Nanobody designs against a bacterial DUF2442 domain-containing protein

The starting design was a 122-residue nanobody (VHH) that had no well-defined position on its target, a bacterial DUF2442 domain-containing protein. All structures and binding effects here were computed rather than measured, and they may be mistaken.

Target sequence: MLPRVSHILANDDYTIKITFSNNEKKVYDCTKILKIEIFNELQDINYFKQARVKDGTIVWPHEQDICPDTLYLDAKEI

Starting nanobody: QVQLQESGGGLVQAGGSLRLSCAVSGSTFSISVMGWYRQAPGKQREFVASILSSGNTFYRDSVKGRFTISRDNAKNTVYLQMNSLKPEDTAVYYCNANLRSEEEYVESPPYWGQGTQVTVSS

Predicted structure:
């Protein structure tokens, strides 16, 4: 089972710094997913910054989420 | 000390064009995202467009193809070119800036301008 999201910081440039359950730190770049219809709302940076951790992944207030394995595999090491 | 000053609003006929400007002063931090929001009477403020320091842009679907956001980094100014205006575009338009903290992604609060009125008559 791949590491799960433990802590996040949503940055002012549509990236998210993620600390995983194994203490790895990576940065996930959300700019590519902003074009996908279910993530269109994230284009509002002030909404984007309301991201939070739930159930080992990232969730936004209107229930958008990202697959936790996608976050771990696609995020870039710091 | 960070101040945002909008200009360029006014009254225009449907199908017309306006160009909004927003100048940012008083910042020693780099500006990561600038954008435009709007609020019509009795409605919530809504996202219109944003632009990253990289030049990447994002638009609300209802304005895509009609509005163009741009920035002039030398002047710390963001622009919104609004073409093919419709009465539905009538609102107070607010400039928004998000600054990058020097302290390893420590968030700072977003900054807002006072707003500029755009009125599109039929």
């Amino acid at each position: 089972m791949l590491p799960r999201v433990s802590h996040i910081l949503a940055n002012d440039d549509y990236t998210i710094k993620i600390t995983f359950s194994n203490n790895e730190k990576k940065v996930y770049d959300c700019t590519k997913i902003l074009k996908i219809e279910i993530f269109n709302e994230l284009q509002d940076i002030n909404y984007f910054k309301q991201a939070r951790v739930k159930d080992g992944t990232i969730v936004w207030p209107h229930e958008q989420d990202i697959c936790p394995d996608t976050l771990y595999l696609d995020a870039k090491e710091i | 000390q960070v101040q945002l000053q909008e200009s360029g609003g006014g009254l225009v006929q449907a199908g017309g064009s306006l160009r909004l400007s927003c100048a940012v002063s008083g910042s020693t931090f780099s500006i990561s995202v600038m954008g435009w929001y709007r609020q019509a009477p009795g409605k919530q403020r809504e996202f219109v467009a944003s632009i990253l320091s990289s030049g990447n842009t994002f638009y609300r679907d209802s304005v895509k193809g009609r509005f163009t956001i741009s920035r002039d980094n030398a002047k710390n100014t963001v622009y919104l070119q609004m073409n093919s205006l419709k009465p539905e575009d009538t609102a107070v338009y607010y400039c928004n800036a998000n600054l990058r903290s020097e302290e390893e992604y420590v968030e700072s609060p977003p900054y807002w301008g006072q707003g500029t009125q755009v009125t599109v008559s039929s």

Residues are numbered sequentially along each chain, not by an antibody scheme. All replacements were in the nanobody, mostly or wholly within its binding loops, CDR1, CDR2 and CDR3. Each design was made from the best design so far and compared with it.

Design 1. Asn96→Gln, Glu107→Met and Ser108→Tyr lengthened an amide, removed a negative charge and added a ring in CDR3. With the starting position uncertain, the old residues had no known partners. Predicted binding was reduced. The new side chains did not settle the nanobody on the target, and the starting design was kept.

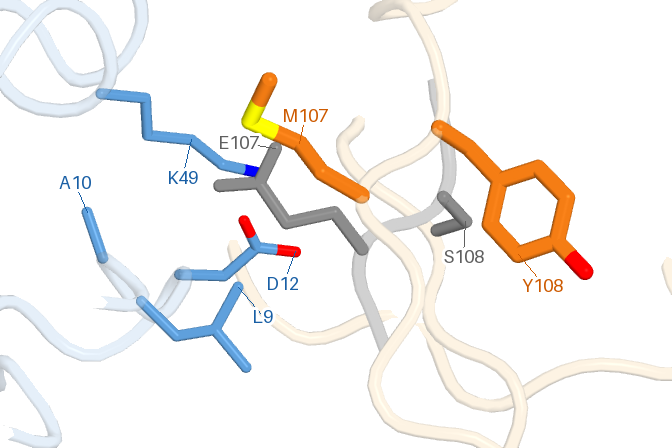
Glu107→Met and Ser108→Tyr are shown with target Leu9, Ala10, Asp12 and Lys49, with old side chains in gray, new ones in orange and target residues in blue. In every panel, a dashed line is a polar contact in that particular model; the description keeps to bonds found in a majority of the models.

Design 2. Tyr59→Leu in CDR2 was combined with Asn98→Thr and Glu104→Tyr in CDR3, again at positions without established contacts. Computed binding went down. The placement remained uncertain, so the loss could not be traced to any interaction.

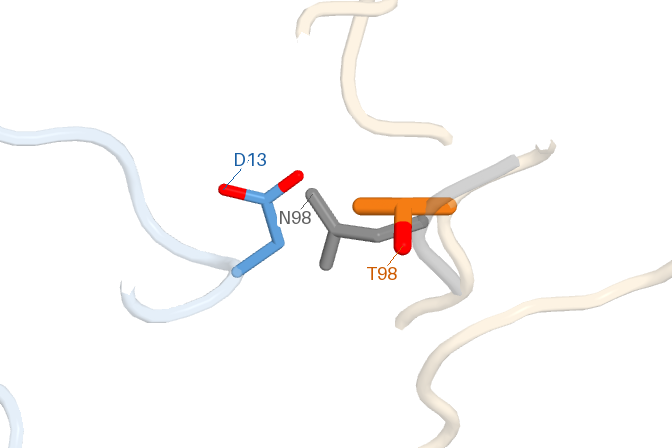
Asn98→Thr is shown with target Asp13, with the old binder laid onto the new pose.

Design 3. Each loop received a replacement: Ser32→His in CDR1, Leu52→Ser in CDR2 and Tyr105→Met in CDR3. The result was a poorer predicted binder, with no reliable contacts before or after to explain why.

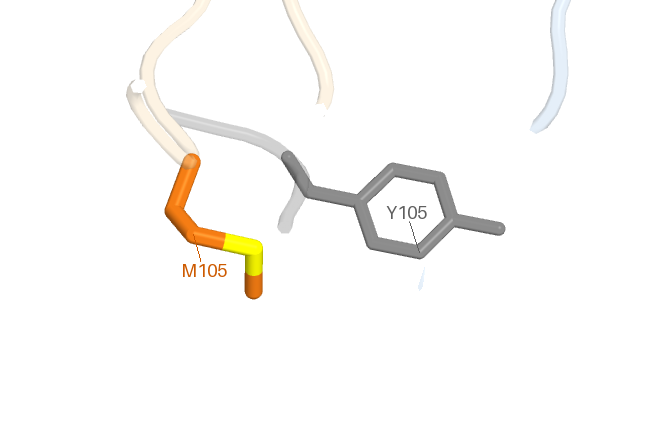
Tyr105→Met is shown with the old binder laid onto the new pose and no target residue close enough to draw.

Design 4. Ser50→Tyr, Phe58→Ile and Tyr59→Asn added a ring at one CDR2 position and removed the rings at two others, none with a known partner. The set was predicted to destabilize the complex, and it produced no definite binding arrangement.

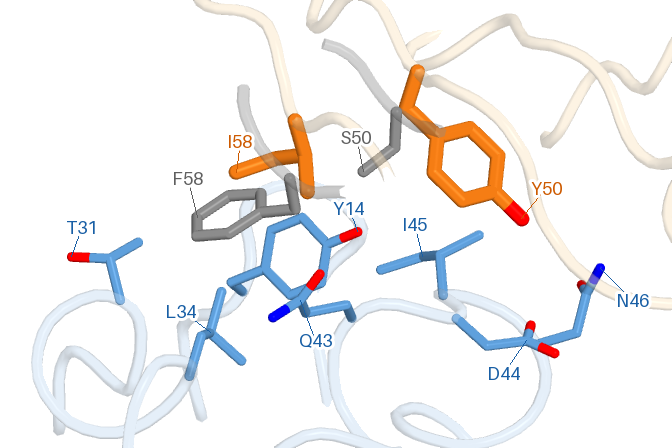
Phe58→Ile and Ser50→Tyr are shown with target Tyr14, Thr31, Leu34, Gln43, Asp44, Ile45 and Asn46.

Design 5. Arg100→His alone exchanged a long, positive CDR3 side chain for a shorter, mostly neutral ring. The nanobody was predicted to bind more weakly. Neither residue could be placed against the target with confidence, so the role of the charge was unclear.

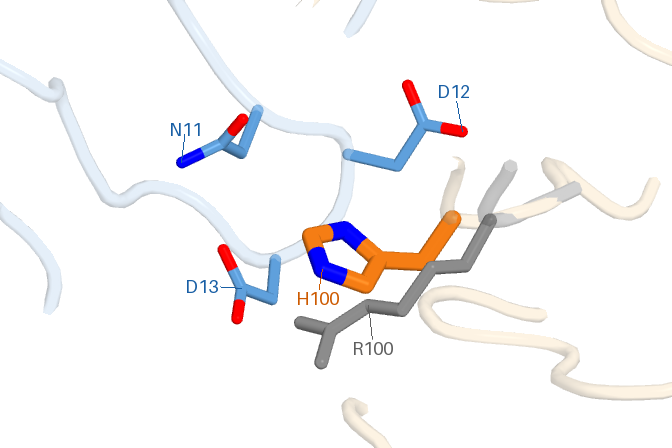
Arg100→His is shown with target Asn11, Asp12 and Asp13.

Design 6. Phe58→Trp enlarged a CDR2 ring, while Tyr105→Phe and Glu107→Leu made CDR3 more hydrophobic. Computed binding fell. The extra nonpolar surface found no dependable partner on the target.

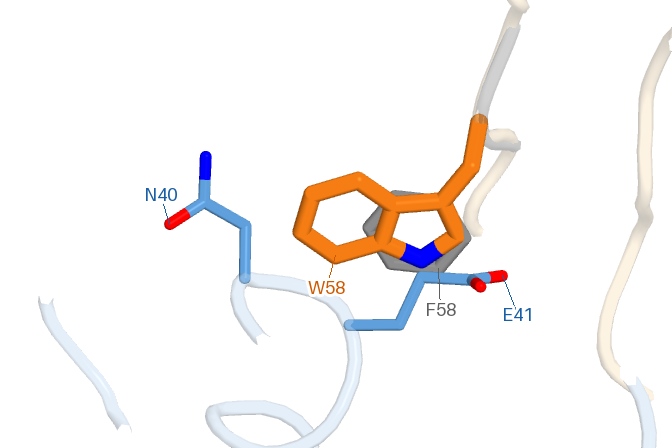
Phe58→Trp is shown with target Asn40 and Glu41, with the old binder laid onto the new pose.

Design 7. Ser32→Met in CDR1 and Asn98→Leu in CDR3 replaced polar side chains with hydrophobic ones, and Glu104→Arg reversed a CDR3 charge. Predicted binding was reduced. The nanobody's position was still unresolved, and the starting design remained the best design so far.

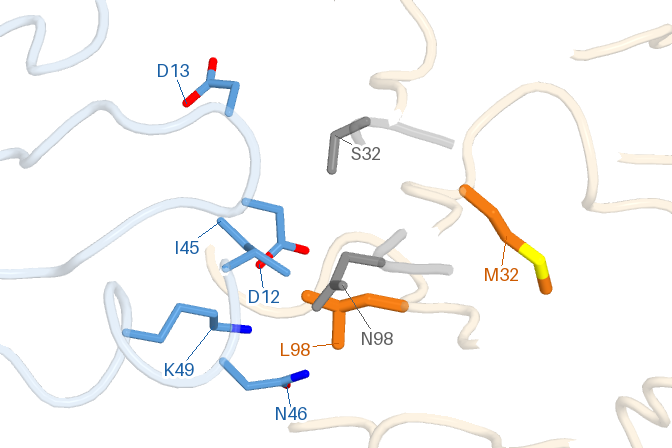
Asn98→Leu and Ser32→Met are shown with target Asp12, Asp13, Ile45, Asn46 and Lys49.

Design 8. Phe29→Leu swapped a CDR1 ring, with no established contacts, for a smaller hydrophobic side chain. Predicted binding was improved, and the nanobody took up a defined position on the target. Leu29 itself made no lasting contact, so the effect was probably indirect, perhaps through the shape of CDR1. This became the best design so far.

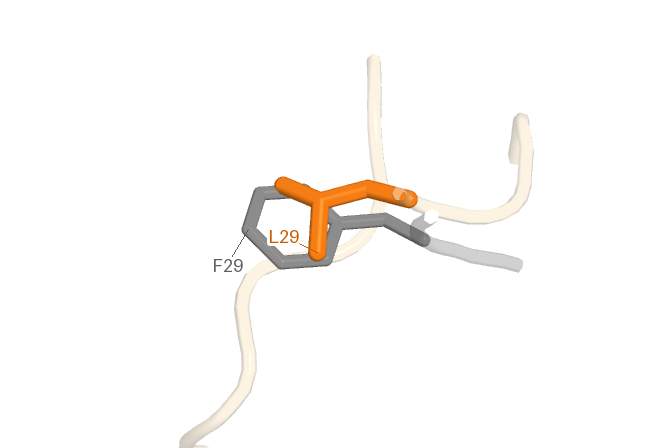
Phe29→Leu is shown, with no target residue close enough to draw.

Design 9. Leu52→Thr and Asn56→Ile in CDR2 were combined with Asn98→His in CDR3. Leu52 had rested against target Tyr14, and Asn56 had no steady partner. Asn98 had lain against target Asp12 and hydrogen-bonded to target Lys49. Computed binding went up sharply, and all three replacements were carried forward. Thr52 stayed against Tyr14, Ile56 reached target Thr31, and His98 hydrogen-bonded to target Asp12 and Asn46 while resting against Asp12 and Ile45.

Nearby, nanobody Ser32 gained a hydrogen bond to the backbone of target Asp12, Val33 shifted from Asp12 to target Tyr14, and Phe58 met target Thr31. The hydrogen bonds from position 98 and the Ser108 backbone to target Lys49 were lost. A histidine ring offers both polar nitrogens and a flat face, which may suit this mixed patch, but no single replacement could be credited.

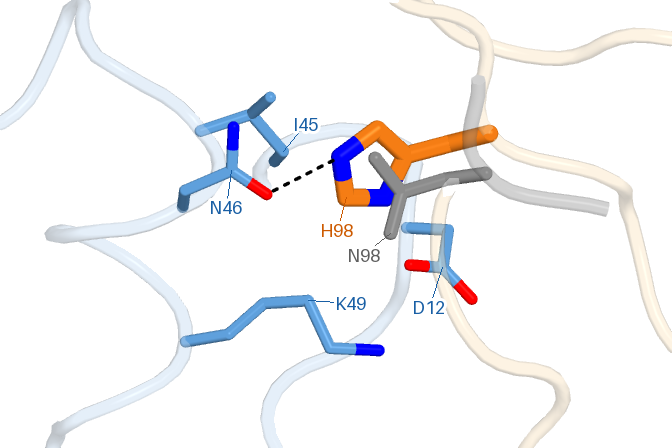
Asn98→His is shown with target Asp12, Ile45, Asn46 and Lys49.

Design 10. Ser32→Asn in CDR1 came with Thr52→Ile and Thr57→Ala in CDR2. Ser32 had touched target Asp12 and bonded to its backbone, Thr52 had lain against target Tyr14, and Thr57 had grazed target Lys35. The design was predicted to bind much more weakly. Asn32 still touched Asp12 but lacked the hydrogen bond, and nanobody Ile56 lost target Thr31. Ile52 and Ala57 kept their predecessors' contacts. The larger residues at 32 and 52 may have disturbed a close fit.

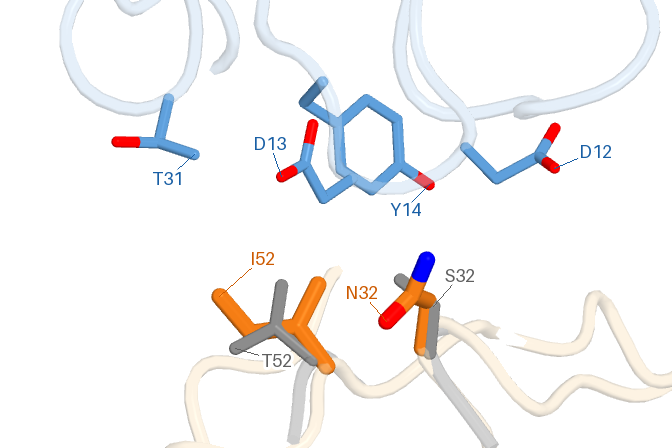
Ser32→Asn and Thr52→Ile are shown with target Asp12, Asp13, Tyr14 and Thr31.

Design 11. His98→Gln altered the CDR3 residue that bonded to target Asp12 and Asn46 and rested against Asp12 and Ile45. Predicted binding was essentially unchanged. Gln98 kept the packing and the bond to Asn46, and it bonded to target Lys49 in place of Asp12. A polar side chain of similar reach apparently served as well as the ring. His98 was retained.

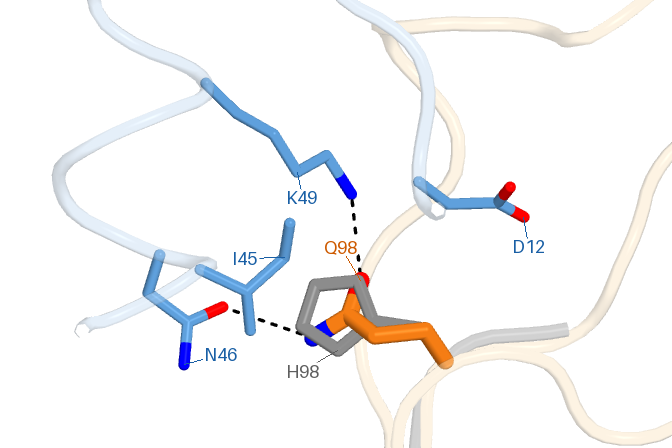
His98→Gln is shown with target Asp12, Ile45, Asn46 and Lys49.

Design 12. Phe58→Leu and Tyr59→Arg in CDR2 were joined by Pro110→Val in CDR3. Phe58 had spanned target Tyr14, Thr31, Leu34, Lys35 and Gln43, whereas Tyr59 and Pro110 had only brushed target Gln43 and Asn46, respectively. The replacements were predicted to destabilize the complex. Arg59 and Val110 stayed marginal, and Leu58 fell short of Thr31 and Lys35. Nanobody Ile56 also lost Thr31, Val33 slid from target Tyr14 to Asp12, and Ser32 traded its bond with the Asp12 backbone for one with the side chain. A new bond from His98 to target Lys49 evidently did not compensate. Poorer coverage at 58 was a plausible cause.

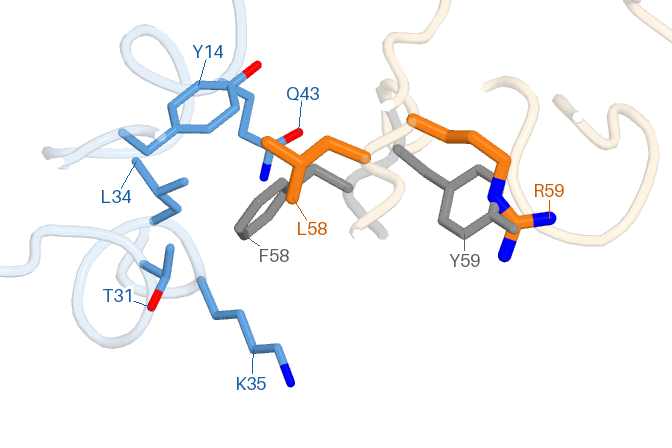
Phe58→Leu and Tyr59→Arg are shown with target Tyr14, Thr31, Leu34, Lys35 and Gln43.

Design 13. Tyr59→Ala in CDR2, with Leu99→Ser and Glu103→Asp in CDR3, shortened three peripheral side chains. Tyr59 had grazed target Gln43, Leu99 had grazed target Asp12, and Glu103 had no steady contact. This was a better predicted binder and became the best design so far. The new residues were just as peripheral, and nanobody Ser32 lost its packing against Asp12 while keeping its hydrogen bond. The contacts did not explain the gain.

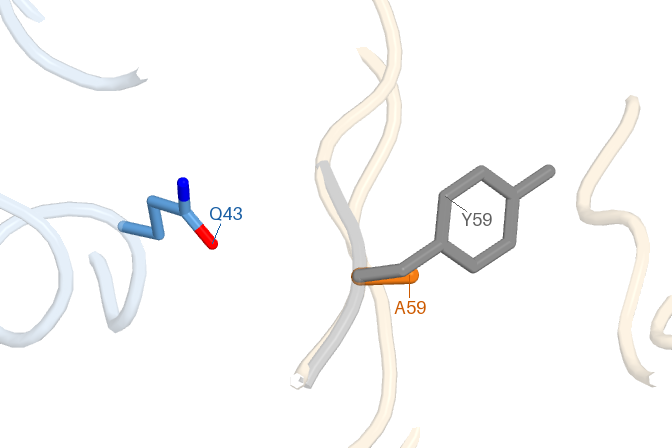
Tyr59→Ala is shown with target Gln43.

Design 14. Ser32→Asn in CDR1 was combined with His98→Ser and Glu104→Asp in CDR3. Ser32 had bonded to the backbone of target Asp12, His98 had bonded to target Asp12 and Asn46, and Glu104 had formed a salt bridge with target Lys17. Computed binding dropped steeply. All those polar links disappeared, as did the contact between nanobody Ile56 and target Thr31. Asn32 merely lay against target Asp12 and Asp13, Ser98 against Asp12 and Ile45, and Asp104 only skimmed Leu9. Ser98 and Asp104 were probably too short for the old partners, though the share of each replacement was unknown.

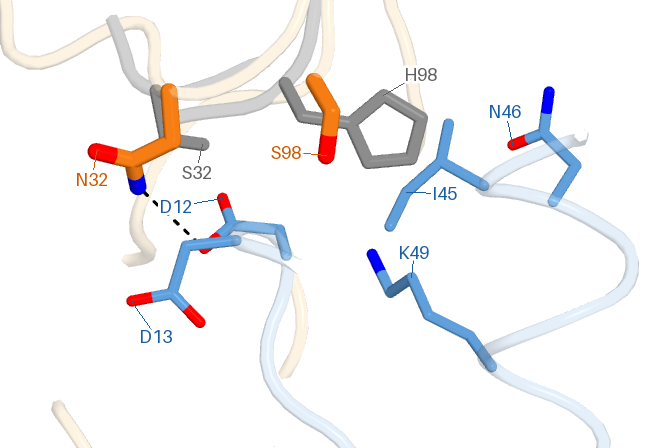
His98→Ser and Ser32→Asn are shown with target Asp12, Asp13, Ile45, Asn46 and Lys49.

Design 15. Val33→Pro in CDR1, Ala59→Tyr in CDR2 and Asn96→Ser in CDR3 were made together. Val33 had nestled against target Asp13, Tyr14 and Ile45, Ala59 had brushed target Gln43, and Asn96 had hydrogen-bonded to target Asn46. Predicted binding was greatly reduced, and the nanobody lost its defined position. Tyr59 had been compatible with that position earlier, so suspicion fell on the other two. Proline could have distorted CDR1, and serine may not have reached Asn46.

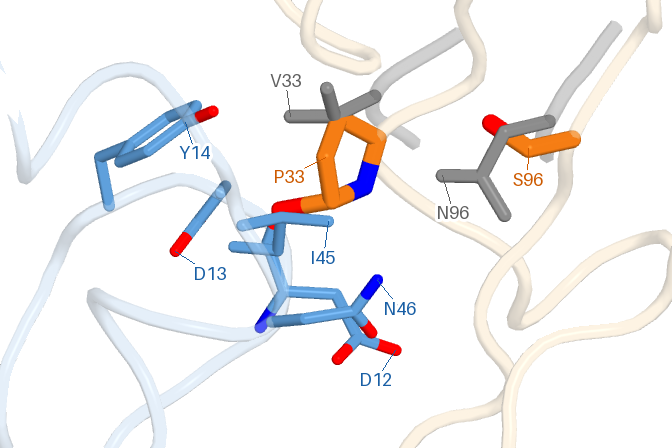
Val33→Pro and Asn96→Ser are shown with target Asp12, Asp13, Tyr14, Ile45 and Asn46.

Design 16. Ser32→Tyr, Ser50→Lys and His98→Met replaced a hydrogen-bonding residue in each loop. Their target partners had been, respectively, the Asp12 backbone, Tyr14, and Asp12 with Asn46. The design was a far poorer predicted binder, and its placement became uncertain. Tyrosine and lysine probably needed more room than the serines had occupied, and methionine lacks histidine's hydrogen-bonding nitrogens. These effects could not be separated.

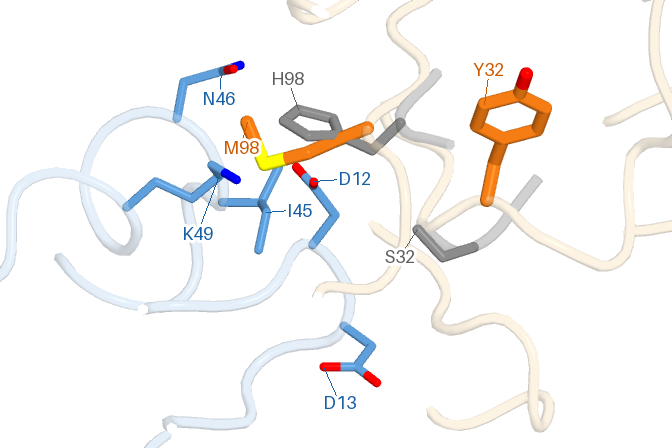
His98→Met and Ser32→Tyr are shown with target Asp12, Asp13, Ile45, Asn46 and Lys49, with the variant laid onto the earlier design's pose.

Design 17. Phe58→Val alone replaced the CDR2 ring that covered target Tyr14, Thr31, Leu34, Lys35 and Gln43. Computed binding went down. Like Leu58 earlier, Val58 missed Thr31 and Lys35. CDR1 shifted too: nanobody Val33 left target Asp13 and Tyr14 for Asp12, and Ser32 moved from the Asp12 backbone to its side chain. This suggested that the ring both covered its own patch and helped hold the neighboring loop in register.

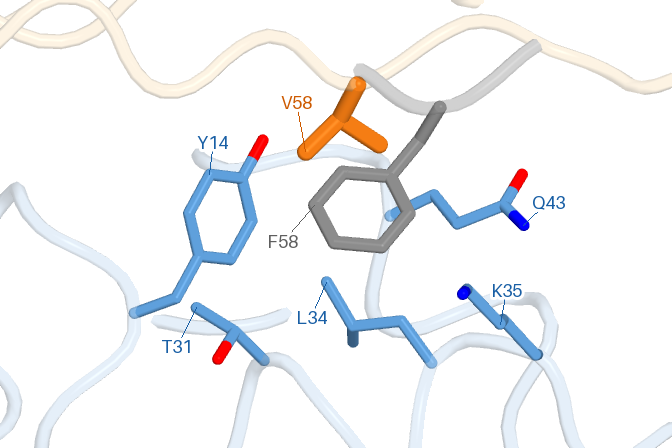
Phe58→Val is shown with target Tyr14, Thr31, Leu34, Lys35 and Gln43.

Design 18. Ser50→Trp put the largest side chain in place of the CDR2 serine that hydrogen-bonded to target Tyr14. It was predicted to destabilize the complex severely, and no reliable binding position remained. There was probably too little room beside Tyr14, consistent with the designs carrying Tyr50 or Lys50, although those had other replacements too.

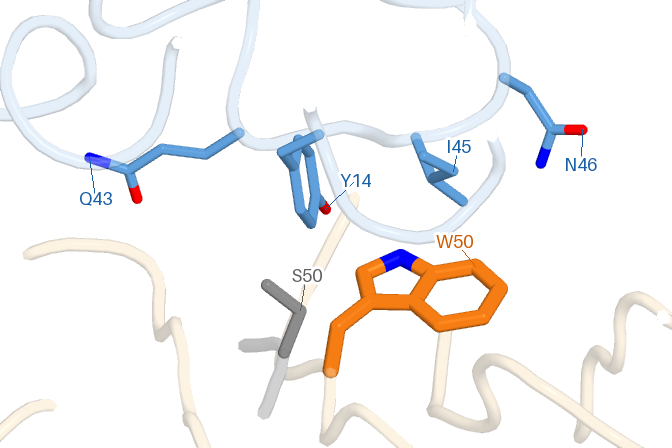
Ser50→Trp is shown with target Tyr14, Gln43, Ile45 and Asn46.

Design 19. Val33→Tyr, Phe58→Tyr and Ser108→Tyr introduced a tyrosine into each loop. Val33 had sat against target Asp13, Tyr14 and Ile45, Phe58 had covered the target patch from Tyr14 to Gln43, and Ser108 had just reached target Asp12. The nanobody was predicted to bind far more weakly, and it no longer had a settled position. Crowding at 33 was a reasonable guess, but the added hydroxyl at 58 or the bulk at 108 could also have contributed.

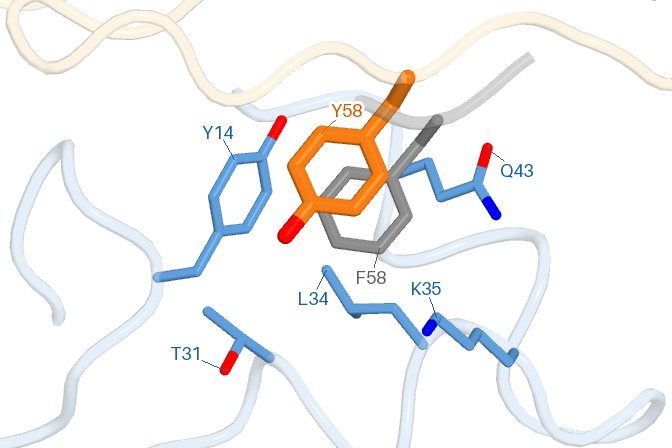
Phe58→Tyr is shown with target Tyr14, Thr31, Leu34, Lys35 and Gln43.

Design 13 was the best overall, a far better predicted binder than the start, with a confidently modelled interface. It carried Phe29→Leu, Leu52→Thr, Asn56→Ile, Tyr59→Ala, Asn98→His, Leu99→Ser and Glu103→Asp.

Final nanobody: QVQLQESGGGLVQAGGSLRLSCAVSGSTLSISVMGWYRQAPGKQREFVASITSSGITFARDSVKGRFTISRDNAKNTVYLQMNSLKPEDTAVYYCNAHSRSEDEYVESPPYWGQGTQVTVSS

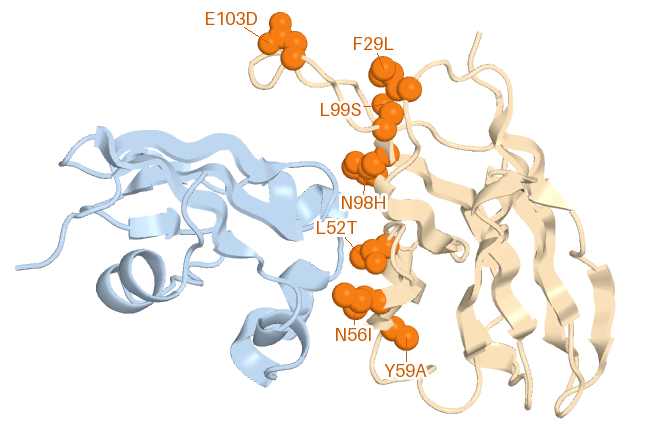
The whole final complex is shown with the target in pale blue, the binder in pale orange and the side chains that differ from the start as orange spheres.

The predictions favored a close fit around the target's strand residue Tyr14, with nanobody Val33 and Thr52 against it and a small Ser50 hydrogen-bonding to it. They favored phenylalanine at 58, broad enough to reach from target Tyr14 to the helical residues Leu34, Lys35 and Gln43, with Ile56 alongside at target Thr31. Nanobody framework residues Tyr37 and Phe47, never varied, covered target Gln43, Asp44 and Asn46.

On the polar side, the predictions favored serine at 32 for the backbone of target Asp12, asparagine at 96 for target Asn46, and histidine or glutamine at 98 among target Asp12, Ile45 and Asn46. Glutamate at 104 was long enough to pair with target Lys17. Away from these contacts, they favored Leu29 and, as a group, the shorter residues at 59, 99 and 103.

The clearest things to avoid, each tested alone, were tryptophan at 50 and valine at 58. Designs with larger residues at 32, proline or tyrosine at 33, or shortened side chains at 96, 98 and 104 also had weaker predicted binding, although those replacements were only seen in combination.